# Substitutions in a nanobody directed at Immunity protein 53

The nanobody covered a helical surface near the N terminus of Immunity protein 53, together with the strand residues beside it. This surface combined aliphatic and aromatic side chains with a border of charged and polar ones. All structures and binding effects described here were predicted by computation, and none was measured.

Target sequence: MDQALYSEVTLKYLIQNHIEFSENVDFKEDKSFECSVKSMSGNRFLWISTYDLEITIGFENSEKECDWHFHIGSSGGNNQHEELKELTKELNKILSNEQVFILENDKYIPFDKNERSAVKENKKLFVWGEI

Starting nanobody sequence: QVKLEESGGGLVQAGGSLRLSCAASERLSSNSFVAWFRQAPGAEREFVAVISWSDGDAYYADSVKGRFTISRDNAKVTVYLQMNNLKREDTAVYFCAVFEFYSSSNTFGLDKYWGQGTQVTVSS

Co-folded model of the target and the binder:
Amino acid sequence: MDQALYSEVTLKYLIQNHIEFSENVDFKEDKSFECSVKSMSGNRFLWISTYDLEITIGFENSEKECDWHFHIGSSGGNNQHEELKELTKELNKILSNEQVFILENDKYIPFDKNERSAVKENKKLFVWGEI
Amino acid sequence: QVKLEESGGGLVQAGGSLRLSCAASERLSSNSFVAWFRQAPGAEREFVAVISWSDGDAYYADSVKGRFTISRDNAKVTVYLQMNNLKREDTAVYFCAVFEFYSSSNTFGLDKYWGQGTQVTVSS
């Protein structure tokens, strides 16, 4: 189990593909890291973590209150290549304004715009570039 | 501590070319990346290009793809930014940055070193 190598490979990937994440990196004692980019308005951060050999991404506000997060893998680092491919897919969806969010109770929640739900018809939809 | 010296900036007409250089004061590890950023007056600093020190793989901001080329000379510990077909919006102070990873049984981290910048001015 090599947390430092897992973190290094992940952060090198981010520098090569999404260098904006290198501007705000917090290195932890367990050799994981957290990094983030700020939204246009500054009211949210898109953050990434390598805690416990797992890539996690999500939104948080300036008070570190989480809107949402999800885990890209939990294999103990055995499938990091596949995890990085999935990370790329999710980051590109968000950063290109393809991923849609719905604002509920002061939280931006990922919403699949191809999903039909009568409950969602009256909600304003947002993309990363509007947050 | 790595010291970076940029050179090659100046005044150039639109459609012209410049080559920027970034010389490092000491050898870079294979775990290093060297990048160019730029900052126009009143704007936030923005990414331009990055090169992996170990294998020379390069990545570019969309705004400069096809016009700018980043390259390296390992022996001179120098990174270049060849800027062709310059546009007025390319006017900025250009900064070189080195990103150097370190990892041991006790620590993992990233050191960032910045140059002082070189002015590029593209006139119409």
């Amino acid at each position: 189990m090599d947390q430092a190598l897992y973190s290094e490979v992940t952060l090198k990937y981010l520098i090569q593909n999404h260098i904006e994440f290198s501007e705000n990196v917090d290195f932890k004692e367990d050799k994981s890291f957290e990094c983030s980019v700020k939204s246009m308005s500054g009211n949210r951060f898109l953050w990434i973590s390598t805690y416990d050999l797992e890539i996690t991404i999500g939104f948080e506000n300036s008070e570190k209150e989480c809107d949402w997060h999800f885990h890209i893998g939990s294999s103990g680092g055995n499938n990091q290549h596949e995890e990085l491919k999935e990370l790329t897919k999710e980051l590109n969806k968000i950063l290109s304004n393809e991923q849609v969010f719905i604002l509920e109770n002061d939280k931006y929640i990922p919403f699949d715009k191809n999903e039909r739900s009568a409950v969602k018809e009256n909600k304003k939809l947002f993309v990363w570039g509007e947050i | 501590q790595v010291k970076l010296e940029e050179s090659g900036g100046g005044l150039v007409q639109a459609g012209g070319s410049l080559r920027l250089s970034c010389a490092a004061s000491e050898r870079l590890s294979s775990n290093s990346f060297v990048a160019w950023f730029r900052q126009a007056p009143g704007a936030e600093r923005e990414f331009v290009a990055v090169i992996s020190w170990s294998d020379g793989d390069a990545y570019y901001a969309d705004s400069v793809k096809g016009r700018f080329t980043i390259s390296r000379d390992n022996a001179k510990v120098t990174v270049y930014l060849q800027m062709n077909n310059l546009k007025r919006e390319d006017t900025a102070v250009y900064f070189c940055a080195v990103f150097e990873f370190y990892s041991s049984s006790n620590t993992f981290g990233l050191d960032k070193y910045w140059g002082q910048g070189t002015q590029v001015t593209v006139s119409s």

Residues were numbered sequentially along each chain, not by an antibody scheme. In the starting model, binder F99, F101, F108 and L110, all in the third complementarity-determining region (CDR3), lay across a patch that included target L11, I15, I19 and F27. Binder N31 and F33 in CDR1 and Y59 in CDR2 met the helix between target E8 and Q16. From the framework, F37 and F47 rested on target I19, and R45 formed a salt bridge with target E23. Each trial was made from, and compared with, the best design so far, termed the baseline.

Trial 1. With N106S, predicted affinity for the target was maintained. The CDR3 asparagine had only grazed target K31, and serine did the same. Exchanging one small polar side chain for another apparently mattered little at the margin of the site, and the starting design remained the baseline.

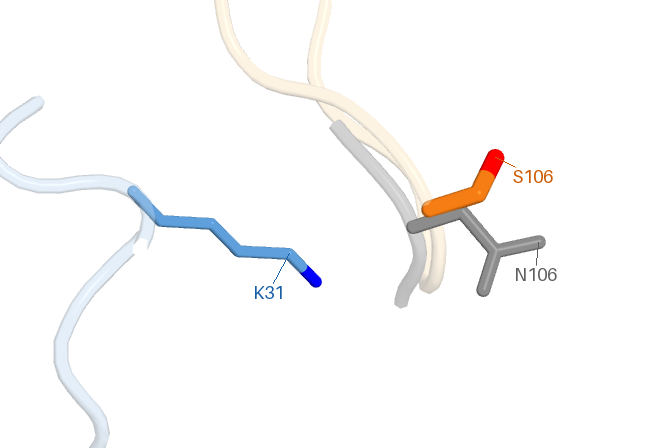
Binder substitution N106S, with the old side chain in gray, the new one in orange and target K31 in blue. Throughout, dashed lines are the polar contacts of just the one model drawn; the text follows the consensus of the predictions, so the two can differ.

Trial 2. With G109V in place, the nanobody was predicted to bind far worse. The CDR3 glycine had made only marginal contact with target F27, yet the variant could not be placed reliably on the target. Valine branches close to the backbone and allows fewer conformations than glycine, so it may have distorted the loop between binder F108 and L110. It was discarded.

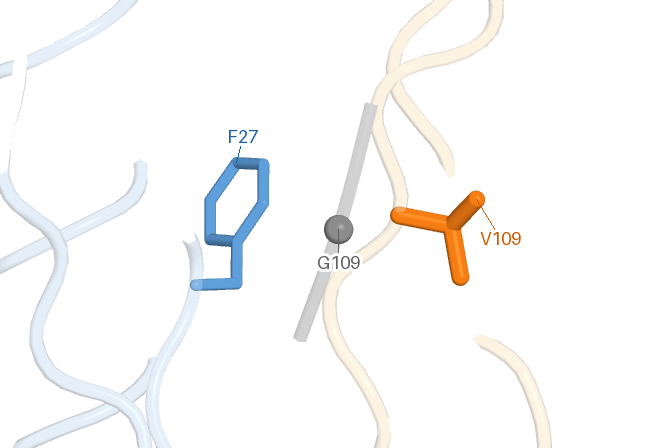
Binder substitution G109V beside target F27.

Trial 3. The S105T/L110V variant, set against the baseline, was a far weaker predicted binder and was not kept. In CDR3, S105 had made a backbone hydrogen bond to target K31, and L110 had rested against target I15 and F27. The variant gave no dependable binding geometry. Valine may have been too short to span that hydrophobic pair, or threonine may have disturbed the loop, but neither substitution was tested alone.

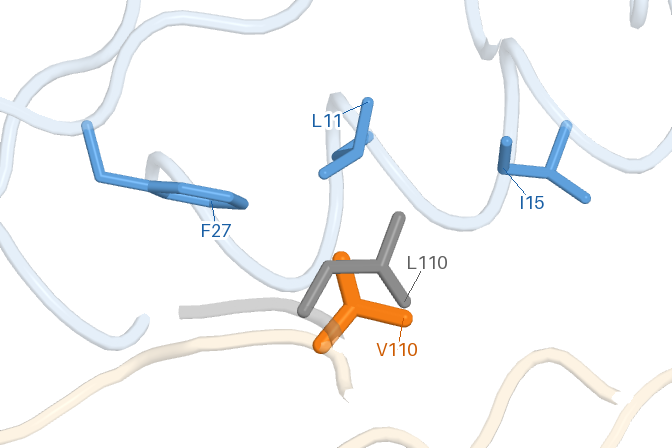
Binder substitution L110V with target L11, I15 and F27.

Trial 4. With G109P, computed affinity fell sharply. The glycine had lightly touched target F27, whereas the position of the proline variant on the target was uncertain. Proline restrains the backbone and removes its amide hydrogen, so this result, like that for valine, suggested that CDR3 needed a particular backbone shape here. G109 was retained.

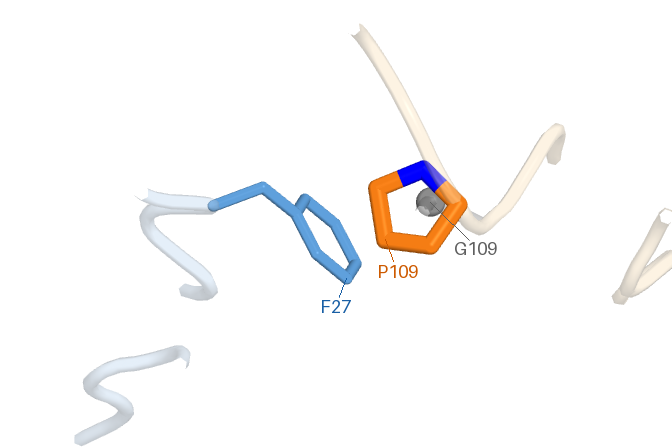
Binder substitution G109P, laid onto the earlier design's pose, with target F27.

Trial 5. With S103T in place, the nanobody was predicted to bind better. The CDR3 serine had only brushed target A4 and E8, while threonine formed a hydrogen bond to E8. Threonine keeps the hydroxyl and adds a methyl group, which may have helped orient that donor toward the carboxylate. The gain came despite the loss of the backbone hydrogen bond between binder S104 and target K31, and S103T entered the baseline.

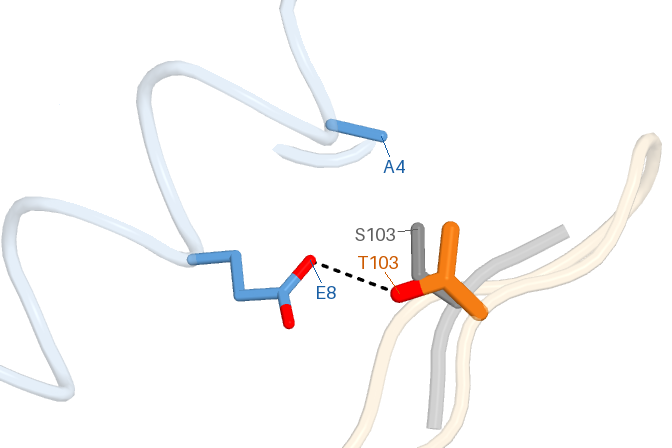
Binder substitution S103T with target A4 and E8.

Trial 6. The F108V variant was a far weaker predicted binder than the baseline. This CDR3 phenylalanine had contacted target S7 and E8 on the helix and target F27, K31 and F33 on the strands. With valine, no reliable complex emerged. A large ring was probably able to bridge the two parts of the site as a short branched side chain could not, and F108 was retained.

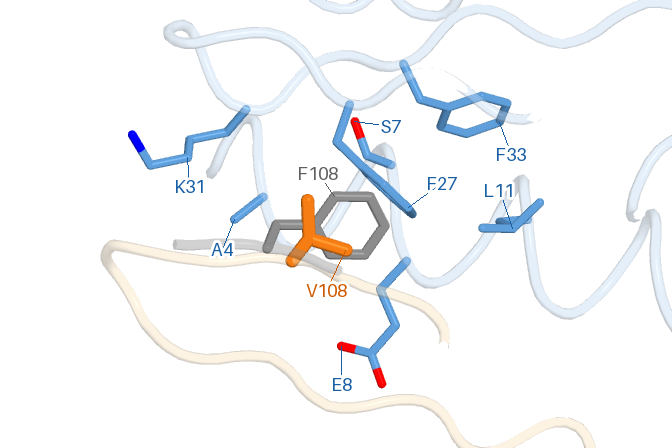
Binder substitution F108V among target A4, S7, E8, L11, F27, K31 and F33.

Trial 7. With F101I, predicted affinity improved greatly. The CDR3 phenylalanine had lain against target E8, L11, K12 and I15, and isoleucine kept all but E8. Elsewhere, binder D57 gained a backbone hydrogen bond to target Q16, while binder Y59 lost its packing against that residue. The smaller aliphatic side chain may have fitted the helix more closely and let CDR2 settle differently. The baseline became F101I/S103T.

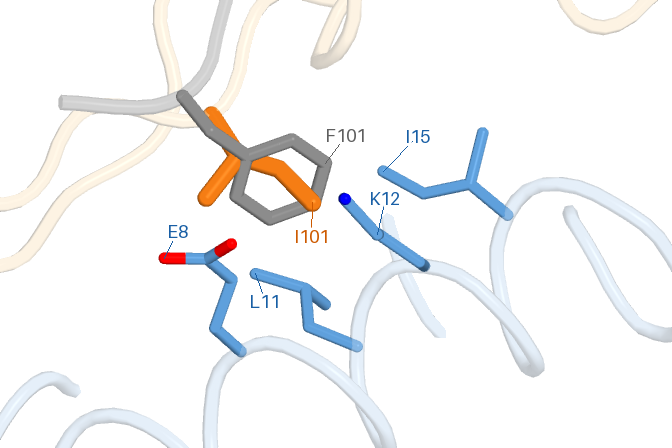
Binder substitution F101I with target E8, L11, K12 and I15.

Trial 8. With N31S in place, the nanobody was expected to bind about as well as before. The CDR1 asparagine had both hydrogen-bonded to target K12 and packed against it. Serine gave up the packing but bonded to both target E8 and K12. The loss and gain may have offset each other, and the baseline kept N31.

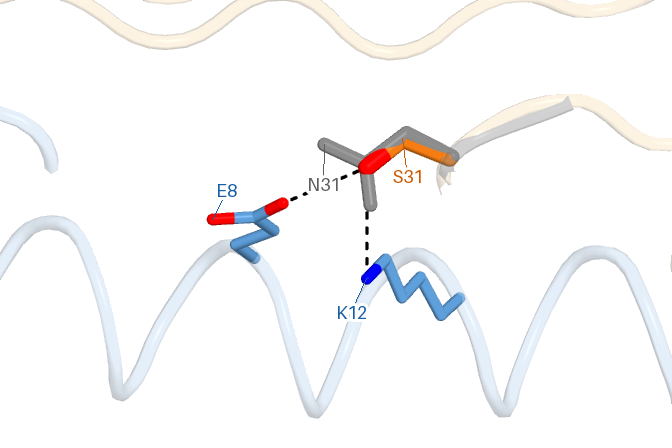
Binder substitution N31S with target E8 and K12.

Trial 9. The I101E variant was computed to be a far weaker binder than the baseline. Isoleucine had sat against target L11, K12 and I15, and the glutamate variant had no trustworthy placement. Although a lysine was nearby, the cost of setting a carboxylate against leucine and isoleucine probably outweighed any charge attraction. I101 was retained.

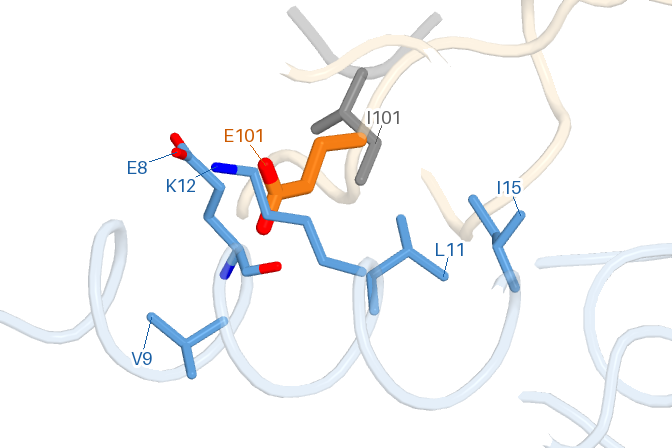
Binder substitution I101E, laid onto the earlier design's pose, with target E8, V9, L11, K12 and I15.

Trial 10. With V50S, modelled affinity worsened greatly. The CDR2 valine had packed against target Q16, whereas serine made no consistent contact. Binder Y59 shifted from target N17 back to Q16, and two hydrogen bonds disappeared: the backbone bond from binder D57 to target Q16 and the bond from binder T103 to target E8. The nonpolar bulk of valine thus appeared to support the seating of both CDR2 and CDR3. The substitution was discarded.

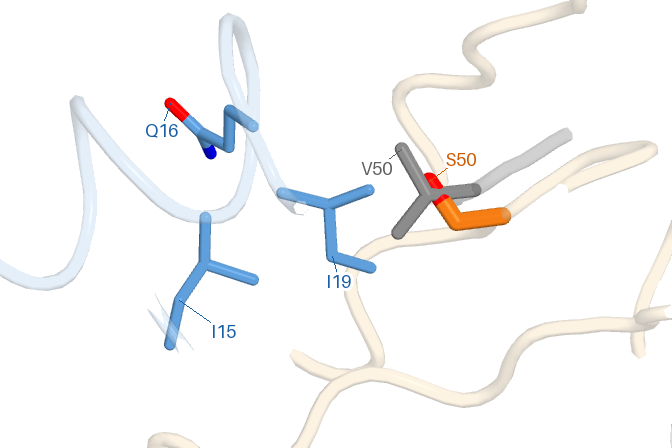
Binder substitution V50S with target I15, Q16 and I19.

Trial 11. The A58S/F99L variant was predicted to be roughly equivalent to the baseline. In CDR2, residue 58 only skimmed target Q16 as either alanine or serine. In CDR3, leucine preserved the contacts of F99 with target I15 and I19 but lost the one with S22. Covering the two isoleucines may have been sufficient, although the substitutions were not separated. Neither was carried forward.

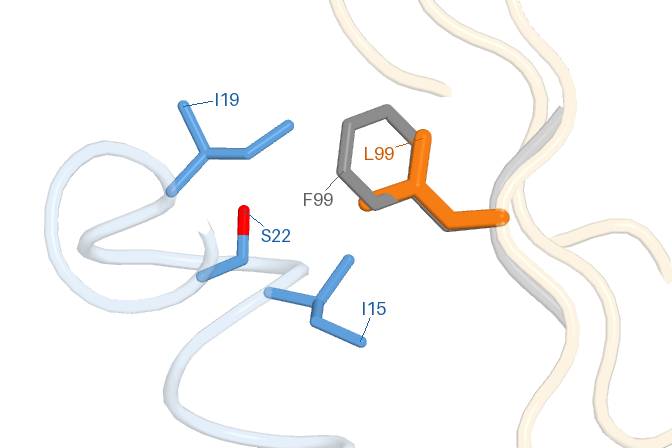
Binder substitution F99L with target I15, I19 and S22.

Trial 12. With S30Q, predicted affinity was essentially unchanged. This CDR1 position scarcely reached target K12 with either side chain. The greater length of glutamine produced no new interaction, and the baseline kept serine.

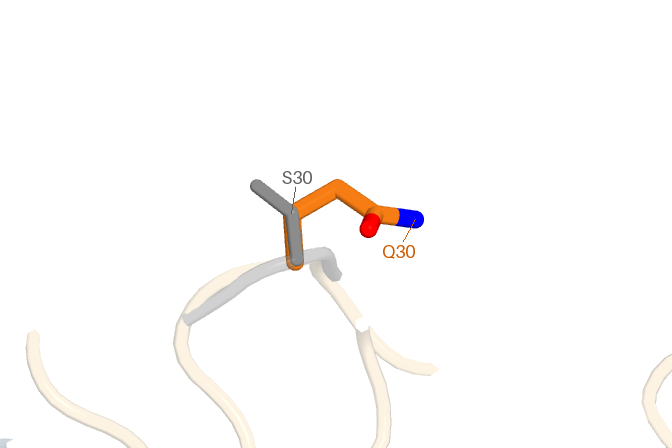
Binder substitution S30Q, with no target residue near enough to be drawn.

Trial 13. With F99Y/N106E in place, the nanobody was predicted to bind better. Tyrosine kept the packing of F99 against target I15, I19 and S22 and added a hydrogen bond to target E23, a natural partner for its hydroxyl. Binder E106, like the asparagine before it, made only glancing contact with target K31. The new bond offered one explanation, but longer-range attraction between glutamate and lysine could also have contributed, so neither CDR3 substitution could be credited alone. Both entered the baseline.

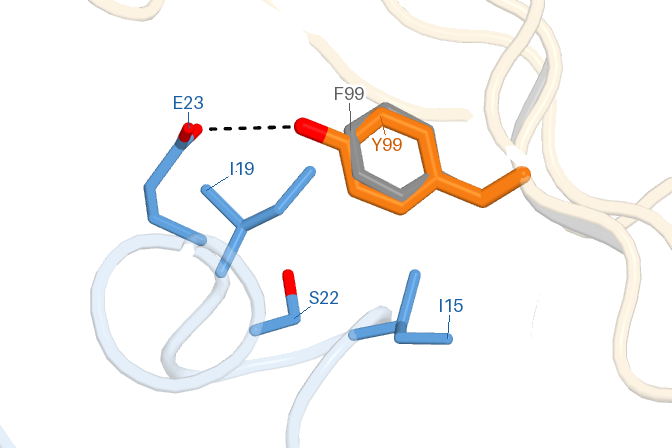
Binder substitution F99Y with target I15, I19, S22 and E23.

Trial 14. The G109R variant, set against the new baseline, was an equivalent predicted binder and was not adopted. Arginine, like glycine, only grazed target F27, and binder N31 gained a hydrogen bond to target E8. Tolerance of so large a residue argued against size as the difficulty with valine and proline. Their restrictions on the backbone were the likelier cause, although they had been tested on an earlier baseline.

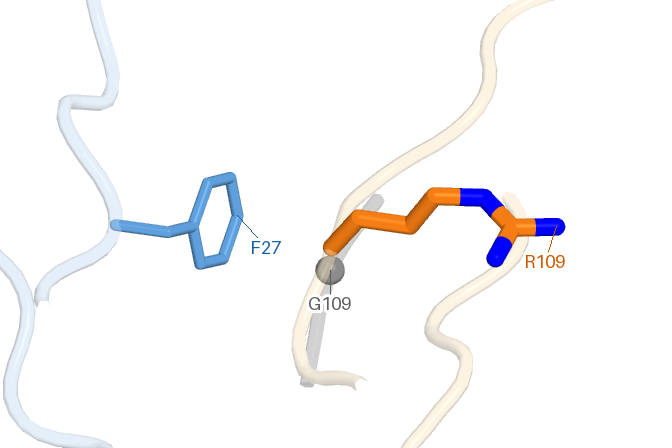
Binder substitution G109R beside target F27.

Trial 15. With S54D/E100Q, computed affinity was maintained. Neither position 54 in CDR2 nor position 100 in CDR3 had a persistent target contact before or after substitution. The pair added a negative charge at one site and removed one at the other, apparently outside the working interface, and the baseline stood.

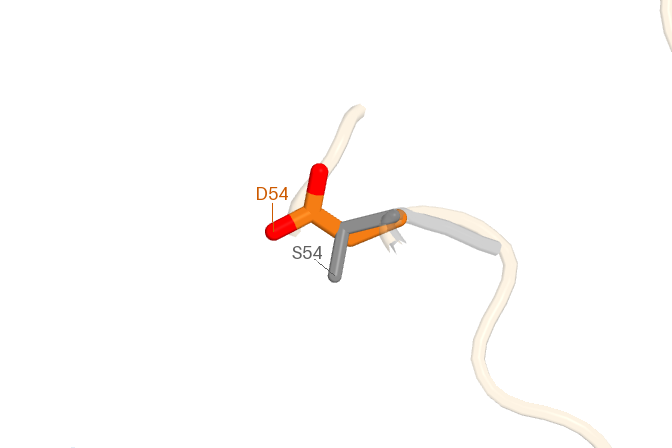
Binder substitution S54D, with no target residue near enough to be drawn.

Trial 16. With Y102E in place, the nanobody was expected to bind about the same. Although it lay between binder I101 and T103 in CDR3, this residue did not steadily engage the target as tyrosine or as glutamate. That probably explained why a charge was tolerated here but not at position 101. Y102 was retained.

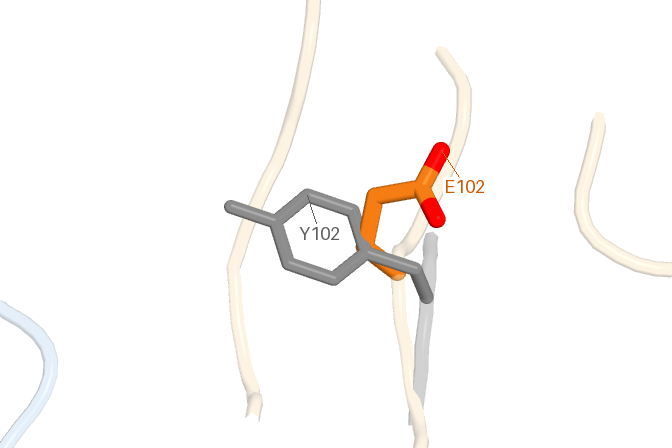
Binder substitution Y102E, with no target residue near enough to be drawn.

Trial 17. The A58T variant was modelled as a binder comparable to the baseline. Threonine, like alanine and serine at this CDR2 position, made only slight contact with target Q16. The backbone hydrogen bond between binder S104 and target K31 reappeared, for no reason evident from the local contacts. The substitution was not carried forward.

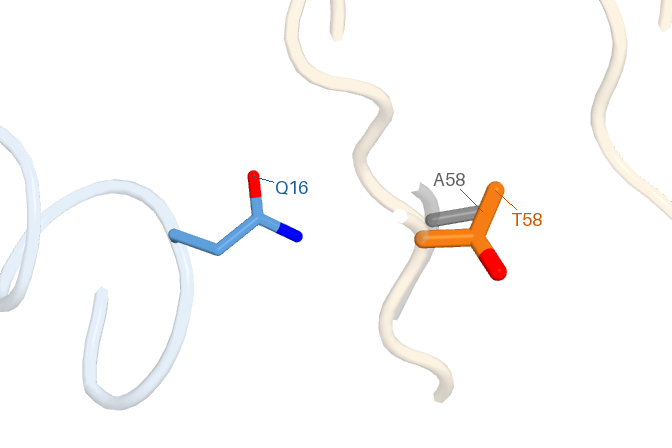
Binder substitution A58T beside target Q16.

Trial 18. With Y59L, predicted affinity stayed about level. The CDR2 tyrosine had rested on target N17, whereas leucine merely brushed target Q16 and N17. Packing a ring against this polar edge therefore seemed to contribute little, and the baseline was unchanged.

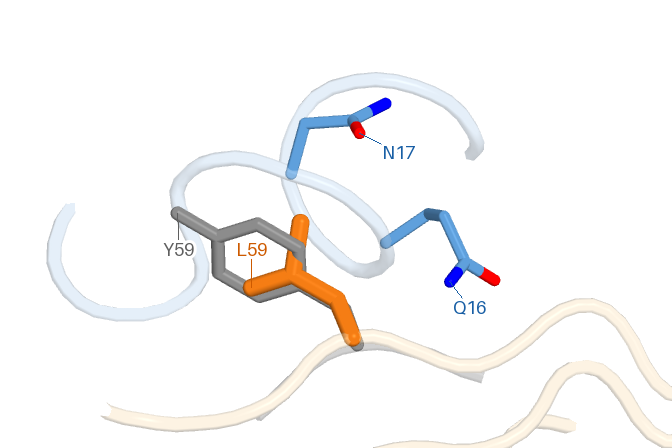
Binder substitution Y59L with target Q16 and N17.

The best design overall was F99Y/F101I/S103T/N106E, reached in trial 13, with all its substitutions in CDR3. It was predicted to bind far better than the starting nanobody, and its interface was modelled with confidence.

Final nanobody sequence: QVKLEESGGGLVQAGGSLRLSCAASERLSSNSFVAWFRQAPGAEREFVAVISWSDGDAYYADSVKGRFTISRDNAKVTVYLQMNNLKREDTAVYFCAVYEIYTSSETFGLDKYWGQGTQVTVSS

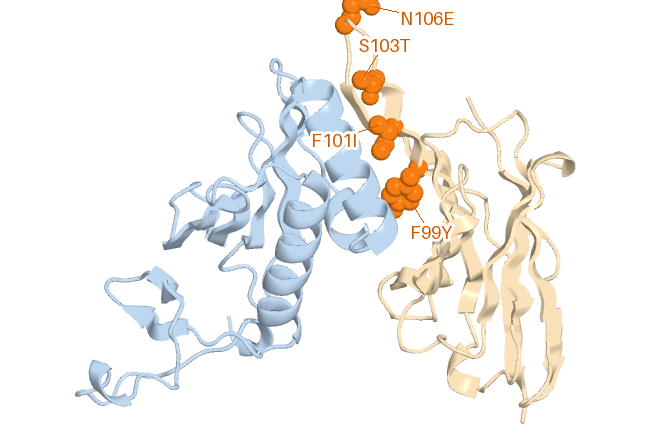
The whole final complex, with the target in pale blue, the binder in pale orange and the side chains that differ from the start as orange spheres.

Taken together, the predictions favored nonpolar coverage of target L11, I15, I19 and F27, with side chains sized to each site. At binder position 101, isoleucine was preferred to phenylalanine, whereas position 108 favored a large aromatic ring spanning helix and strands. Position 99 accepted a ring or leucine over target I15 and I19, and position 50 favored valine over serine against target Q16. Binder L110, changed only as part of a pair, and the untested F33, F37 and F47 completed this coverage.

Around that core, the predictions favored hydroxyl donors facing the target's glutamates: binder T103 toward E8, and binder Y99, introduced together with E106, toward E23. Asparagine or serine at binder position 31 suited target K12. Binder D57 and K112, neither of them varied, added hydrogen bonds to target Q16 and to the backbone of target S22 and E23, respectively. The substitutions tried at binder positions 30, 54, 58, 59, 100 and 102 made little predicted difference. The changes to avoid, according to the models, were a negative charge at 101, a short side chain at 108, a small polar one at 50, valine or proline at 109, and the S105T/L110V pair.